Researcher: The target is a bacterial HTH cro/C1-type domain-containing protein: MKNLRLKAARARCDLSQQALADRVGVTRQTISAIEKGDYNPTINLCLAICHALNVTLNDLFWDEQEN

The starting design is an antibody Fv, numbered sequentially along each chain: VH: QVQLVQSGAEVKKPGSSVKVSCKASGGTLSGYSIHWVRQAPGQGLEWMGIIAVSYDDTYYNQRFKGRVTITADESTSTAYMELSSLRSEDTAVYYCARGGGGGSRSTQLGVWGQGTLVTVSS VL: DIVMTQTPLSLSVTPGQPASISCRSSQSLLDDDGDTALHWYLQKPGQSPQLLIYEASNRFSGVPDRFSGSGSGTDFTLKISRVEAEDVGVYYCMQDMTLPVTFGQGTKLEIK

This is the structural model for those sequences.
């Protein structure tokens, strides 16, 4: 499942996939794969992304049900 | 100048496993991603997977999913690729590669290991 | 997966003559920074691949200026203005726009 919240949070920070990857210390392709829902990143990578975007794990990675 | 030094050639029987090592010399793997690429005799390059070393975060080519495991040990600056359930078509040279600069500037693979020949025969 | 198609698969070139290798991708390789996720490698006989051109047109450190890359979107070209004996080997294009990373089939360059 695509992670539209990560994409939106990155866009709010005016960061490209490459710029976020540089700040976190991964490749652009890793960020792209996370946004596309192609794999489950490790918790340490998720935390690094959250810190780079100044958000919480819940903001990006919590499975929410719509009301 | 960082160099990637791989373990030596191996001869394996079908059904067994192989684990190839890739050690960074004159540098580090911390903060970098390591890719594994193979090349069967007379054939082109085939990407196997990637590890973001500091996060132990992996992504595998679906073609190898279930048979390939990529790991790294930051304390020894060594990455590993293990391929299980070997078949004759897995005979290939296996390469590790790292991106060209600090800050994981992309998968533009600027540093390559020397390659490890794995021969699978009965 | 993004399919990379190289043409020709084989070249035989007289020393001092130009060479041109084409690479086509099944999807656009333009990322959201406006950079192109297309790279060129040379594998000389008996050696590991070595990076020549990154992001379609940038020469990697130590690569002679007789090598140039161009193209955008889905069509890319590697040019060698004057082929030298040391340029023999197999040339690969590679995309890293999406995982899995994929390579073209390779173009073998030989000296005539």
């Amino acid at each position: 499942m695509k992670n539209l919240r990560l994409k939106a949070a990155r866009a709010r920070c005016d960061l490209s996939q490459q710029a976020l990857a540089d700040r976190v210390g991964v490749t652009r392709q890793t960020i792209s794969a996370i946004e596309k829902g192609d794999y489950n990143p490790t918790i340490n990578l998720c935390l690094a992304i959250c810190h780079a975007l100044n958000v919480t794990l819940n903001d990006l990675f919590w499975d929410e049900q719509e009301n | 100048q960082v160099q990637l030094v791989q373990s030596g050639a191996e001869v394996k029987k079908p059904g067994s496993s192989v684990k190839v090592s890739c050690k960074a010399s004159g540098g580090t793997l911390s903060g970098y991603s390591i890719h594994w690429v193979r090349q069967a005799p007379g054939q082109g390059l085939e990407w196997m997977g990637i590890i973001a070393v500091s996060y132990d975060d992996t992504y595998y080519n679906q073609r190898f999913k279930g048979r390939v495991t990529i790991t790294a040990d930051e304390s020894t600056s060594t990455a590993y690729m293990e391929l299980s359930s070997l078949r004759s078509e897995d005979t290939a040279v296996y390469y590790c590669a790292r991106g060209g600069g600090g800050g994981s500037r992309s998968t533009q693979l600027g540093v390559w290991g020397q390659g490890t020949l794995v021969t699978v025969s009965s | 997966d993004i399919v990379m198609t190289q043409t020709p698969l084989s070249l035989s070139v007289t020393p001092g003559q130009p060479a041109s290798i084409s690479c086509r991708s099944s999807q656009s390789l333009l990322d959201d920074d406006g950079d192109t996720a297309l790279h060129w490698y040379l594998q000389k006989p008996g050696q590991s691949p070595q990076l020549l051109i990154y992001e379609a047109s940038n020469r990697f450190s130590g690569v002679p200026d007789r090598f140039s890359g161009s193209g955008s979107g889905t069509d890319f070209t590697l040019k060698i203005s004057r082929v030298e004996a040391e340029d023999v080997g197999v040339y690969y294009c590679m995309q890293d726009m999406t995982l899995p990373v994929t390579f073209g089939q390779g173009t073998k360059l030989e000296i005539k």

How does it sit?

Modeller: Every structure and outcome here is a computed prediction, not a laboratory measurement. In CDR-H2, heavy-chain Tyr55 lies against target Val24, Val26, Asn44, Leu45 and Ala48, while heavy-chain Asp57 hydrogen-bonds to target Tyr39 and Thr42. Light-chain Asp31, Asp32 and Asp33 in CDR-L1 face target Arg10, Ser16, Gln17 and Arg28, and CDR-L3 meets target Arg28 and Gln29.

Researcher: What does heavy-chain Arg105Gly, in CDR-H3, do?

Modeller: Predicted binding is about the same. The arginine only grazes target Gln18, and the glycine's backbone hydrogen-bonds to target Asp22, so the long side chain seems dispensable. The starting design remains the current lead.

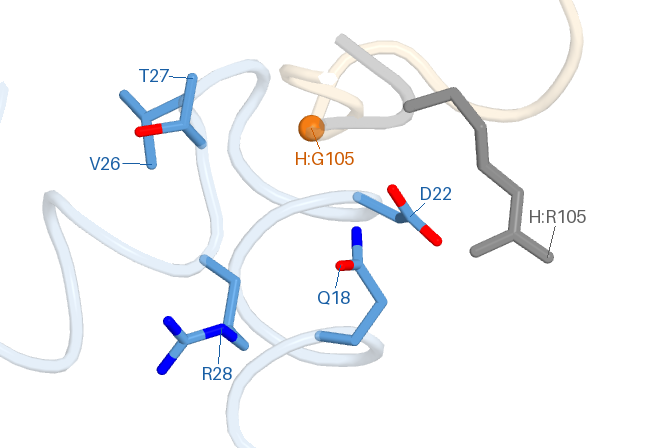
Heavy-chain Arg105Gly, with old in gray, new in orange, and target residues including Gln18 and Asp22 in blue. Only one of the repeated predictions is pictured each time, with dashes for its possible hydrogen bonds; only those that persist from model to model count as bonds in the text.

Researcher: And heavy-chain Tyr55Leu?

Modeller: It is expected to hurt. Tyrosine covers a largely hydrophobic patch and hydrogen-bonds to the backbone of target Val24. The variant has no reliable pose, but leucine plausibly falls short because it lacks both the ring and the hydroxyl.

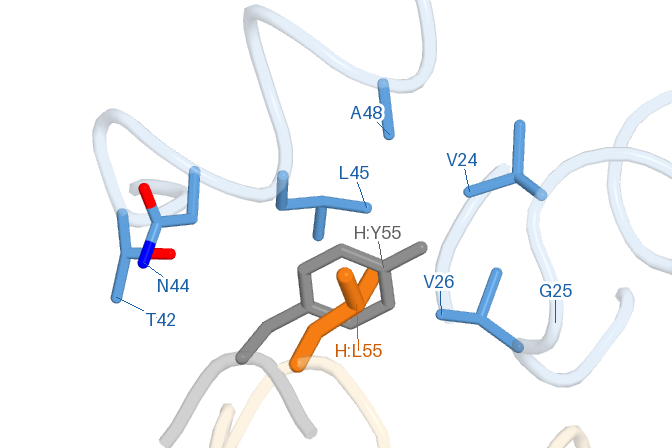
Heavy-chain Tyr55Leu beside target Val24, Val26, Asn44, Leu45 and Ala48.

Researcher: What if heavy-chain Tyr55Leu comes with heavy-chain Gly103Arg?

Modeller: The pair is predicted to bind worse. Gly103 in CDR-H3 only brushes target Asp22, and arginine there does not make up for the missing tyrosine. The new contacts are uncertain, and neither replacement is kept.

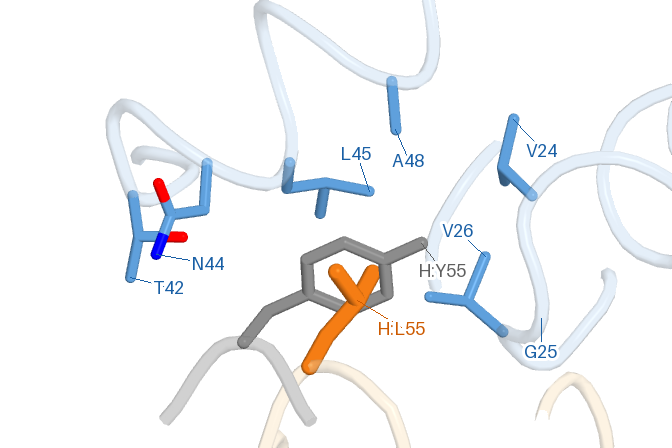
Heavy-chain Tyr55Leu among target Val24, Val26, Thr42 and Leu45.

Researcher: How about heavy-chain Ser104Ile and Arg105Gln?

Modeller: That round is a predicted loss. Both original residues skim target Gln18, and the serine also skims target Asp22. With such faint contacts and no dependable new pose, the cause is unclear.

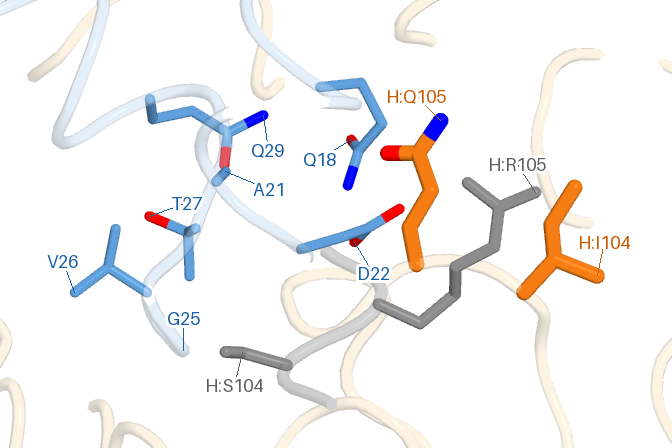
Heavy-chain Ser104Ile and Arg105Gln, laid onto the earlier pose, near target Gln18 and Asp22.

Researcher: What about heavy-chain Gly99Asp with light-chain Val101Pro?

Modeller: They are predicted to strengthen binding, and both enter the current lead. Neither old residue holds a steady contact, whereas the aspartate in CDR-H3 rests against target Thr27 and the proline in CDR-L3 just reaches target Gln29. Light-chain Asp96 loses its hydrogen bonds to that glutamine. Added packing or a stiffer loop may outweigh this, but neither replacement can be credited alone.

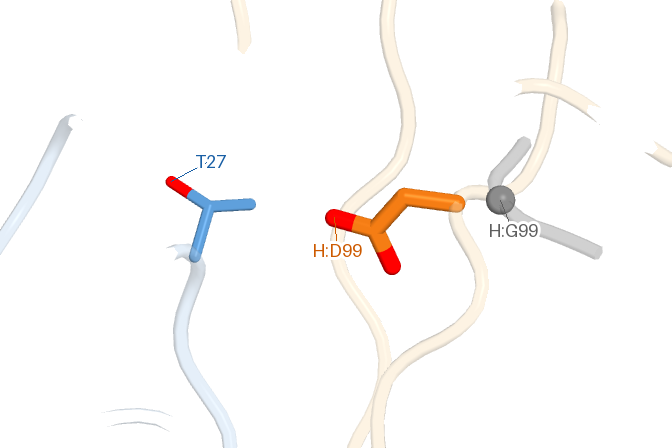
Heavy-chain Gly99Asp beside target Thr27.

Researcher: And heavy-chain Ser33Thr with light-chain Met97Ile and Pro101Ile?

Modeller: A large predicted loss. In the current lead, the serine grazes target Val26 and Thr27, the methionine's backbone hydrogen-bonds to target Arg28, and the proline brushes target Gln29. All the newcomers branch close to the backbone and might distort the loops, though the variant cannot be placed reliably.

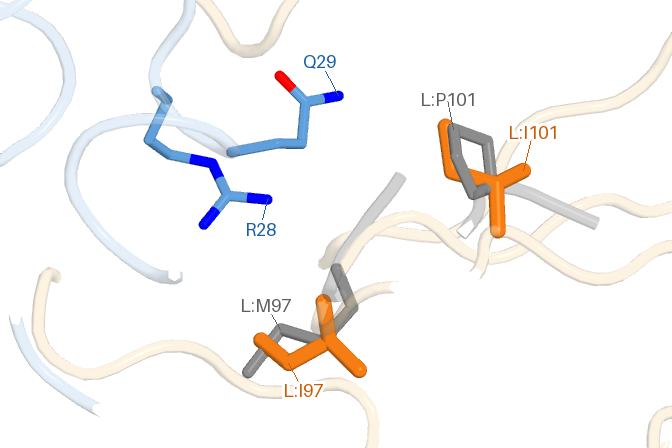
Light-chain Met97Ile and Pro101Ile with target Arg28 and Gln29.

Researcher: How do heavy-chain Gly31Asn and light-chain Asp33Leu fare?

Modeller: They are expected to hurt badly. The glycine, in CDR-H1, scarcely meets target Gly25, and the aspartate lies against target Ser16. Leucine may suit that polar surface poorly, but there is no trustworthy pose, and the asparagine could share the blame.

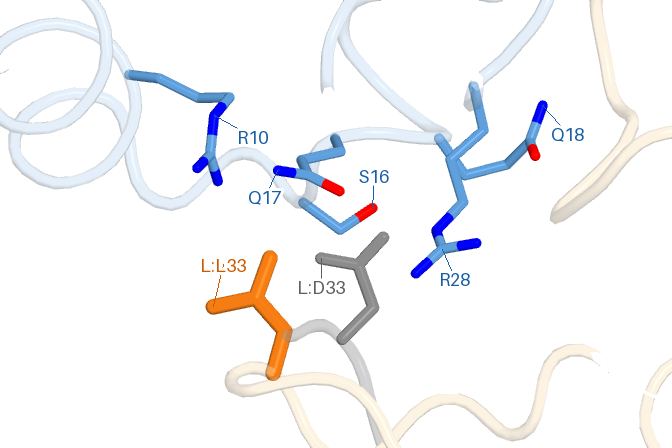
Light-chain Asp33Leu near target Ser16, Gln17 and Gln18.

Researcher: What does heavy-chain Gln108Pro do?

Modeller: It is expected to help, and it joins the current lead. Neither residue touches the target steadily, so contacts do not explain the gain. Proline restricts the backbone and may hold CDR-H3 in a useful shape.

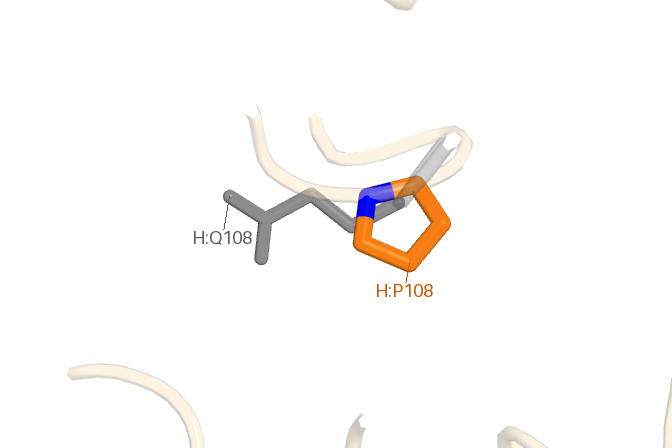
Heavy-chain Gln108Pro, with no target residue close enough to draw.

Researcher: And heavy-chain Ser33Thr with light-chain Asp33Leu and Pro101Ile?

Modeller: This variant is predicted to bind far worse. The serine and proline make only glancing contacts, but the aspartate now hydrogen-bonds to the backbone of target Gln17 and Gln18, which a leucine side chain cannot do. That is one possible cause, although the new pose is uncertain.

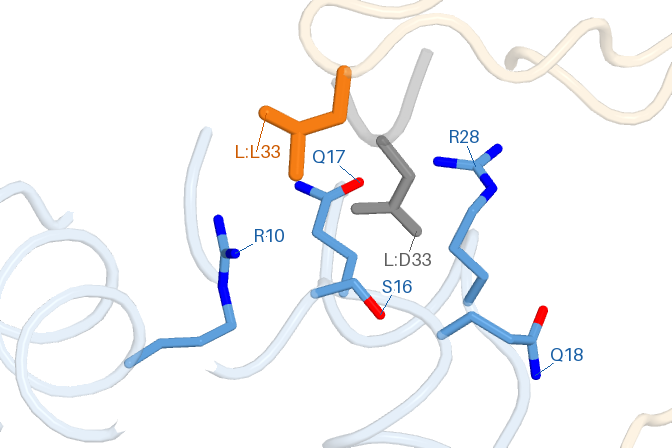
Light-chain Asp33Leu, laid onto the earlier pose, near target Ser16, Gln17 and Gln18.

Researcher: What about heavy-chain Gly101Glu and light-chain Asp33Glu?

Modeller: Together they are predicted to weaken binding. The heavy-chain position loses a faint contact with target Val26. Light-chain Glu33 still meets target Ser16 but drops the hydrogen bonds to target Gln17 and Gln18. Its charge is unchanged, which suggests that length matters here, though the other replacement may contribute.

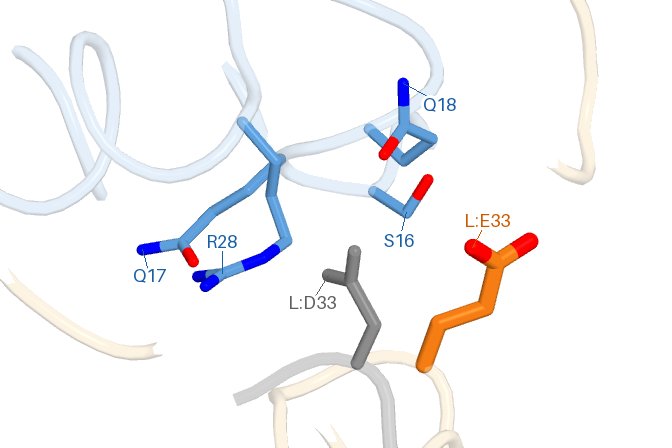
Light-chain Asp33Glu with target Ser16, Gln17, Gln18 and Arg28.

Researcher: How do heavy-chain Ser54Asp and Asp56Gly fare with light-chain Met97Leu?

Modeller: They bring a large predicted gain, and all three are carried forward. Heavy-chain position 54 has no steady contact either way, position 56 gives up a slight touch on target Thr42, and the leucine keeps the backbone hydrogen bond to target Arg28. These contacts do not account for the gain. Glycine might ease the CDR-H2 turn between Tyr55 and Asp57.

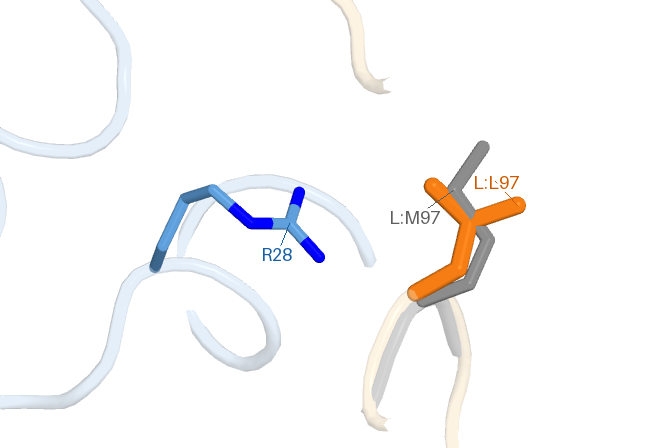
Light-chain Met97Leu beside target Arg28.

Researcher: And heavy-chain Gly31Val with heavy-chain Asp99Phe?

Modeller: They are predicted to weaken binding sharply. Valine loses the glycine's brush with target Gly25. Phenylalanine reaches target Gln29 as well as Thr27, and light-chain Asp96 regains a backbone hydrogen bond to that glutamine. The added contacts do not explain a loss, but extra hydrophobic bulk may fit poorly at either position.

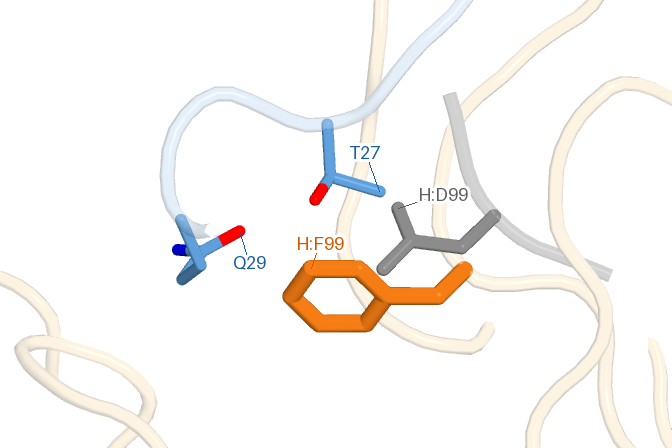
Heavy-chain Asp99Phe with target Thr27 and Gln29.

Researcher: What comes of heavy-chain Gly56Asp with light-chain Asp35Arg and Leu97Gln?

Modeller: A large predicted loss. The restored aspartate grazes target Thr42, and the glutamine keeps the backbone bond to target Arg28. Light-chain position 35, previously without steady contact, now presses on target Gln18, while light-chain Asp33 loses its bond to that residue's backbone. The arginine may disturb CDR-L1, or the glycine may be missed.

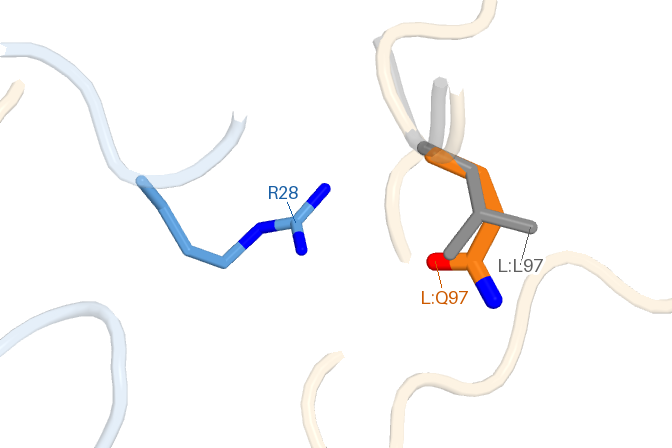
Light-chain Leu97Gln beside target Arg28.

Researcher: How about heavy-chain Arg105Glu and light-chain Pro100Gln?

Modeller: This design is predicted to bind better and becomes the current lead. Neither position contacts the target steadily, before or after. Elsewhere, light-chain Asp96 gains a salt bridge with target Arg28, and light-chain Leu99 settles against target Thr30. Light-chain Asp32 trades a salt bridge with target Lys7 for a hydrogen bond to target Gln17. Removing the proline may let CDR-L3 adjust, though the round does not separate the two replacements.

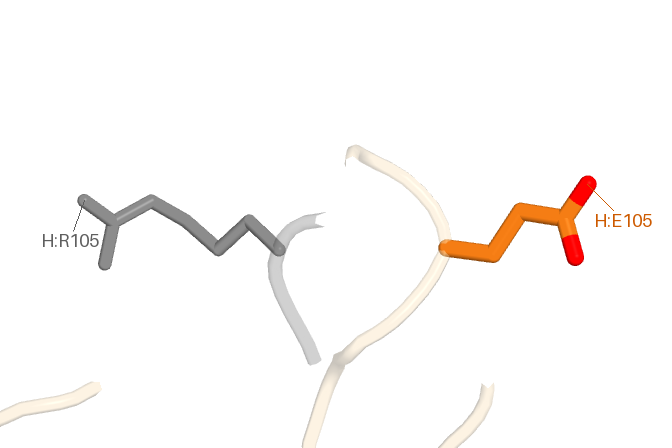
Heavy-chain Arg105Glu, with the old binder laid onto the new pose and no target residue close enough to draw.

Researcher: And heavy-chain Ile34Val with light-chain Leu30Val and Gln100Glu?

Modeller: They are expected to make little difference, so the current lead stands. None of these positions has a steady target contact in either form. Light-chain Asp96 loses its salt bridge with target Arg28, which suggests that this bridge is not decisive alone.

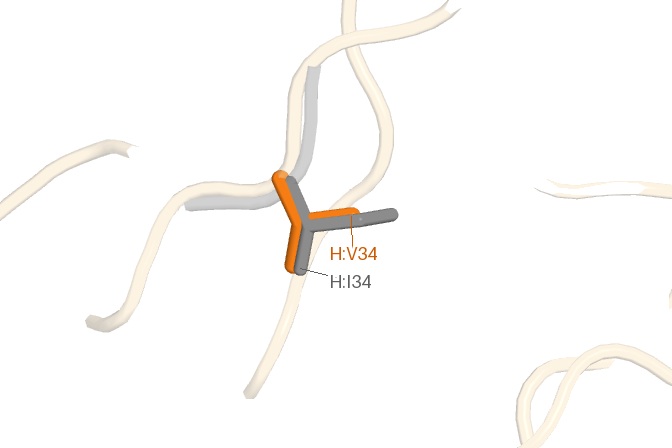
Heavy-chain Ile34Val, with no target residue near enough to show.

Researcher: What do heavy-chain Asp57Tyr and light-chain Asp31Tyr do?

Modeller: They are expected to hurt greatly. Heavy-chain Tyr57 still leans on target Tyr39 but loses the hydrogen bonds to it and to target Thr42. Light-chain Tyr31 stays against target Arg28 without the aspartate's salt bridge. Light-chain Asp33 and Asp35 pair with that arginine instead, apparently without making up for the lost interactions.

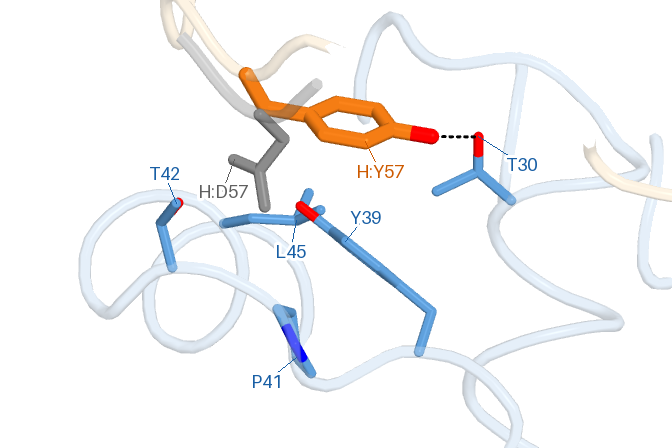
Heavy-chain Asp57Tyr among target Tyr39, Pro41, Thr42 and Leu45.

Researcher: Which design is best overall?

Modeller: The one carrying heavy-chain Ser54Asp, Asp56Gly, Gly99Asp, Arg105Glu and Gln108Pro with light-chain Met97Leu, Pro100Gln and Val101Pro. Its interface is modelled confidently, and it is predicted to bind far better than the start: VH: QVQLVQSGAEVKKPGSSVKVSCKASGGTLSGYSIHWVRQAPGQGLEWMGIIAVDYGDTYYNQRFKGRVTITADESTSTAYMELSSLRSEDTAVYYCARDGGGGSESTPLGVWGQGTLVTVSS VL: DIVMTQTPLSLSVTPGQPASISCRSSQSLLDDDGDTALHWYLQKPGQSPQLLIYEASNRFSGVPDRFSGSGSGTDFTLKISRVEAEDVGVYYCMQDLTLQPTFGQGTKLEIK

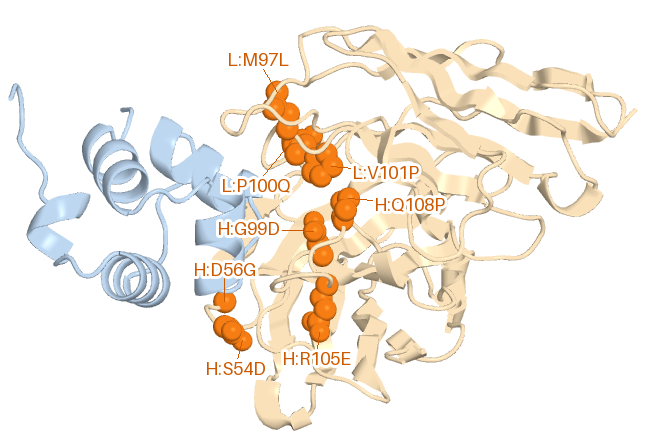
The final complex, with the target pale blue, the binder pale orange and side chains that differ from the start as orange spheres.

Researcher: So what does this target want from a binder?

Modeller: The predictions favor tyrosine over leucine at heavy-chain 55, on the patch around target Val24, Val26 and Leu45. They also favor short acidic side chains: heavy-chain Asp57 at target Tyr39 and Thr42, heavy-chain Asp99 at target Thr27, light-chain Asp31 and Asp96 at target Arg28, and light-chain Asp32 and Asp33 around target Gln17. Light-chain Leu97 offers its backbone to target Arg28, while light-chain Leu99 covers target Gln29, Thr30, Ala33 and Tyr39.

Loop shape appears to count too, most clearly with heavy-chain Pro108. The predictions argue against replacing the contacting aspartates with longer, hydrophobic or aromatic side chains, although that evidence comes from combined replacements.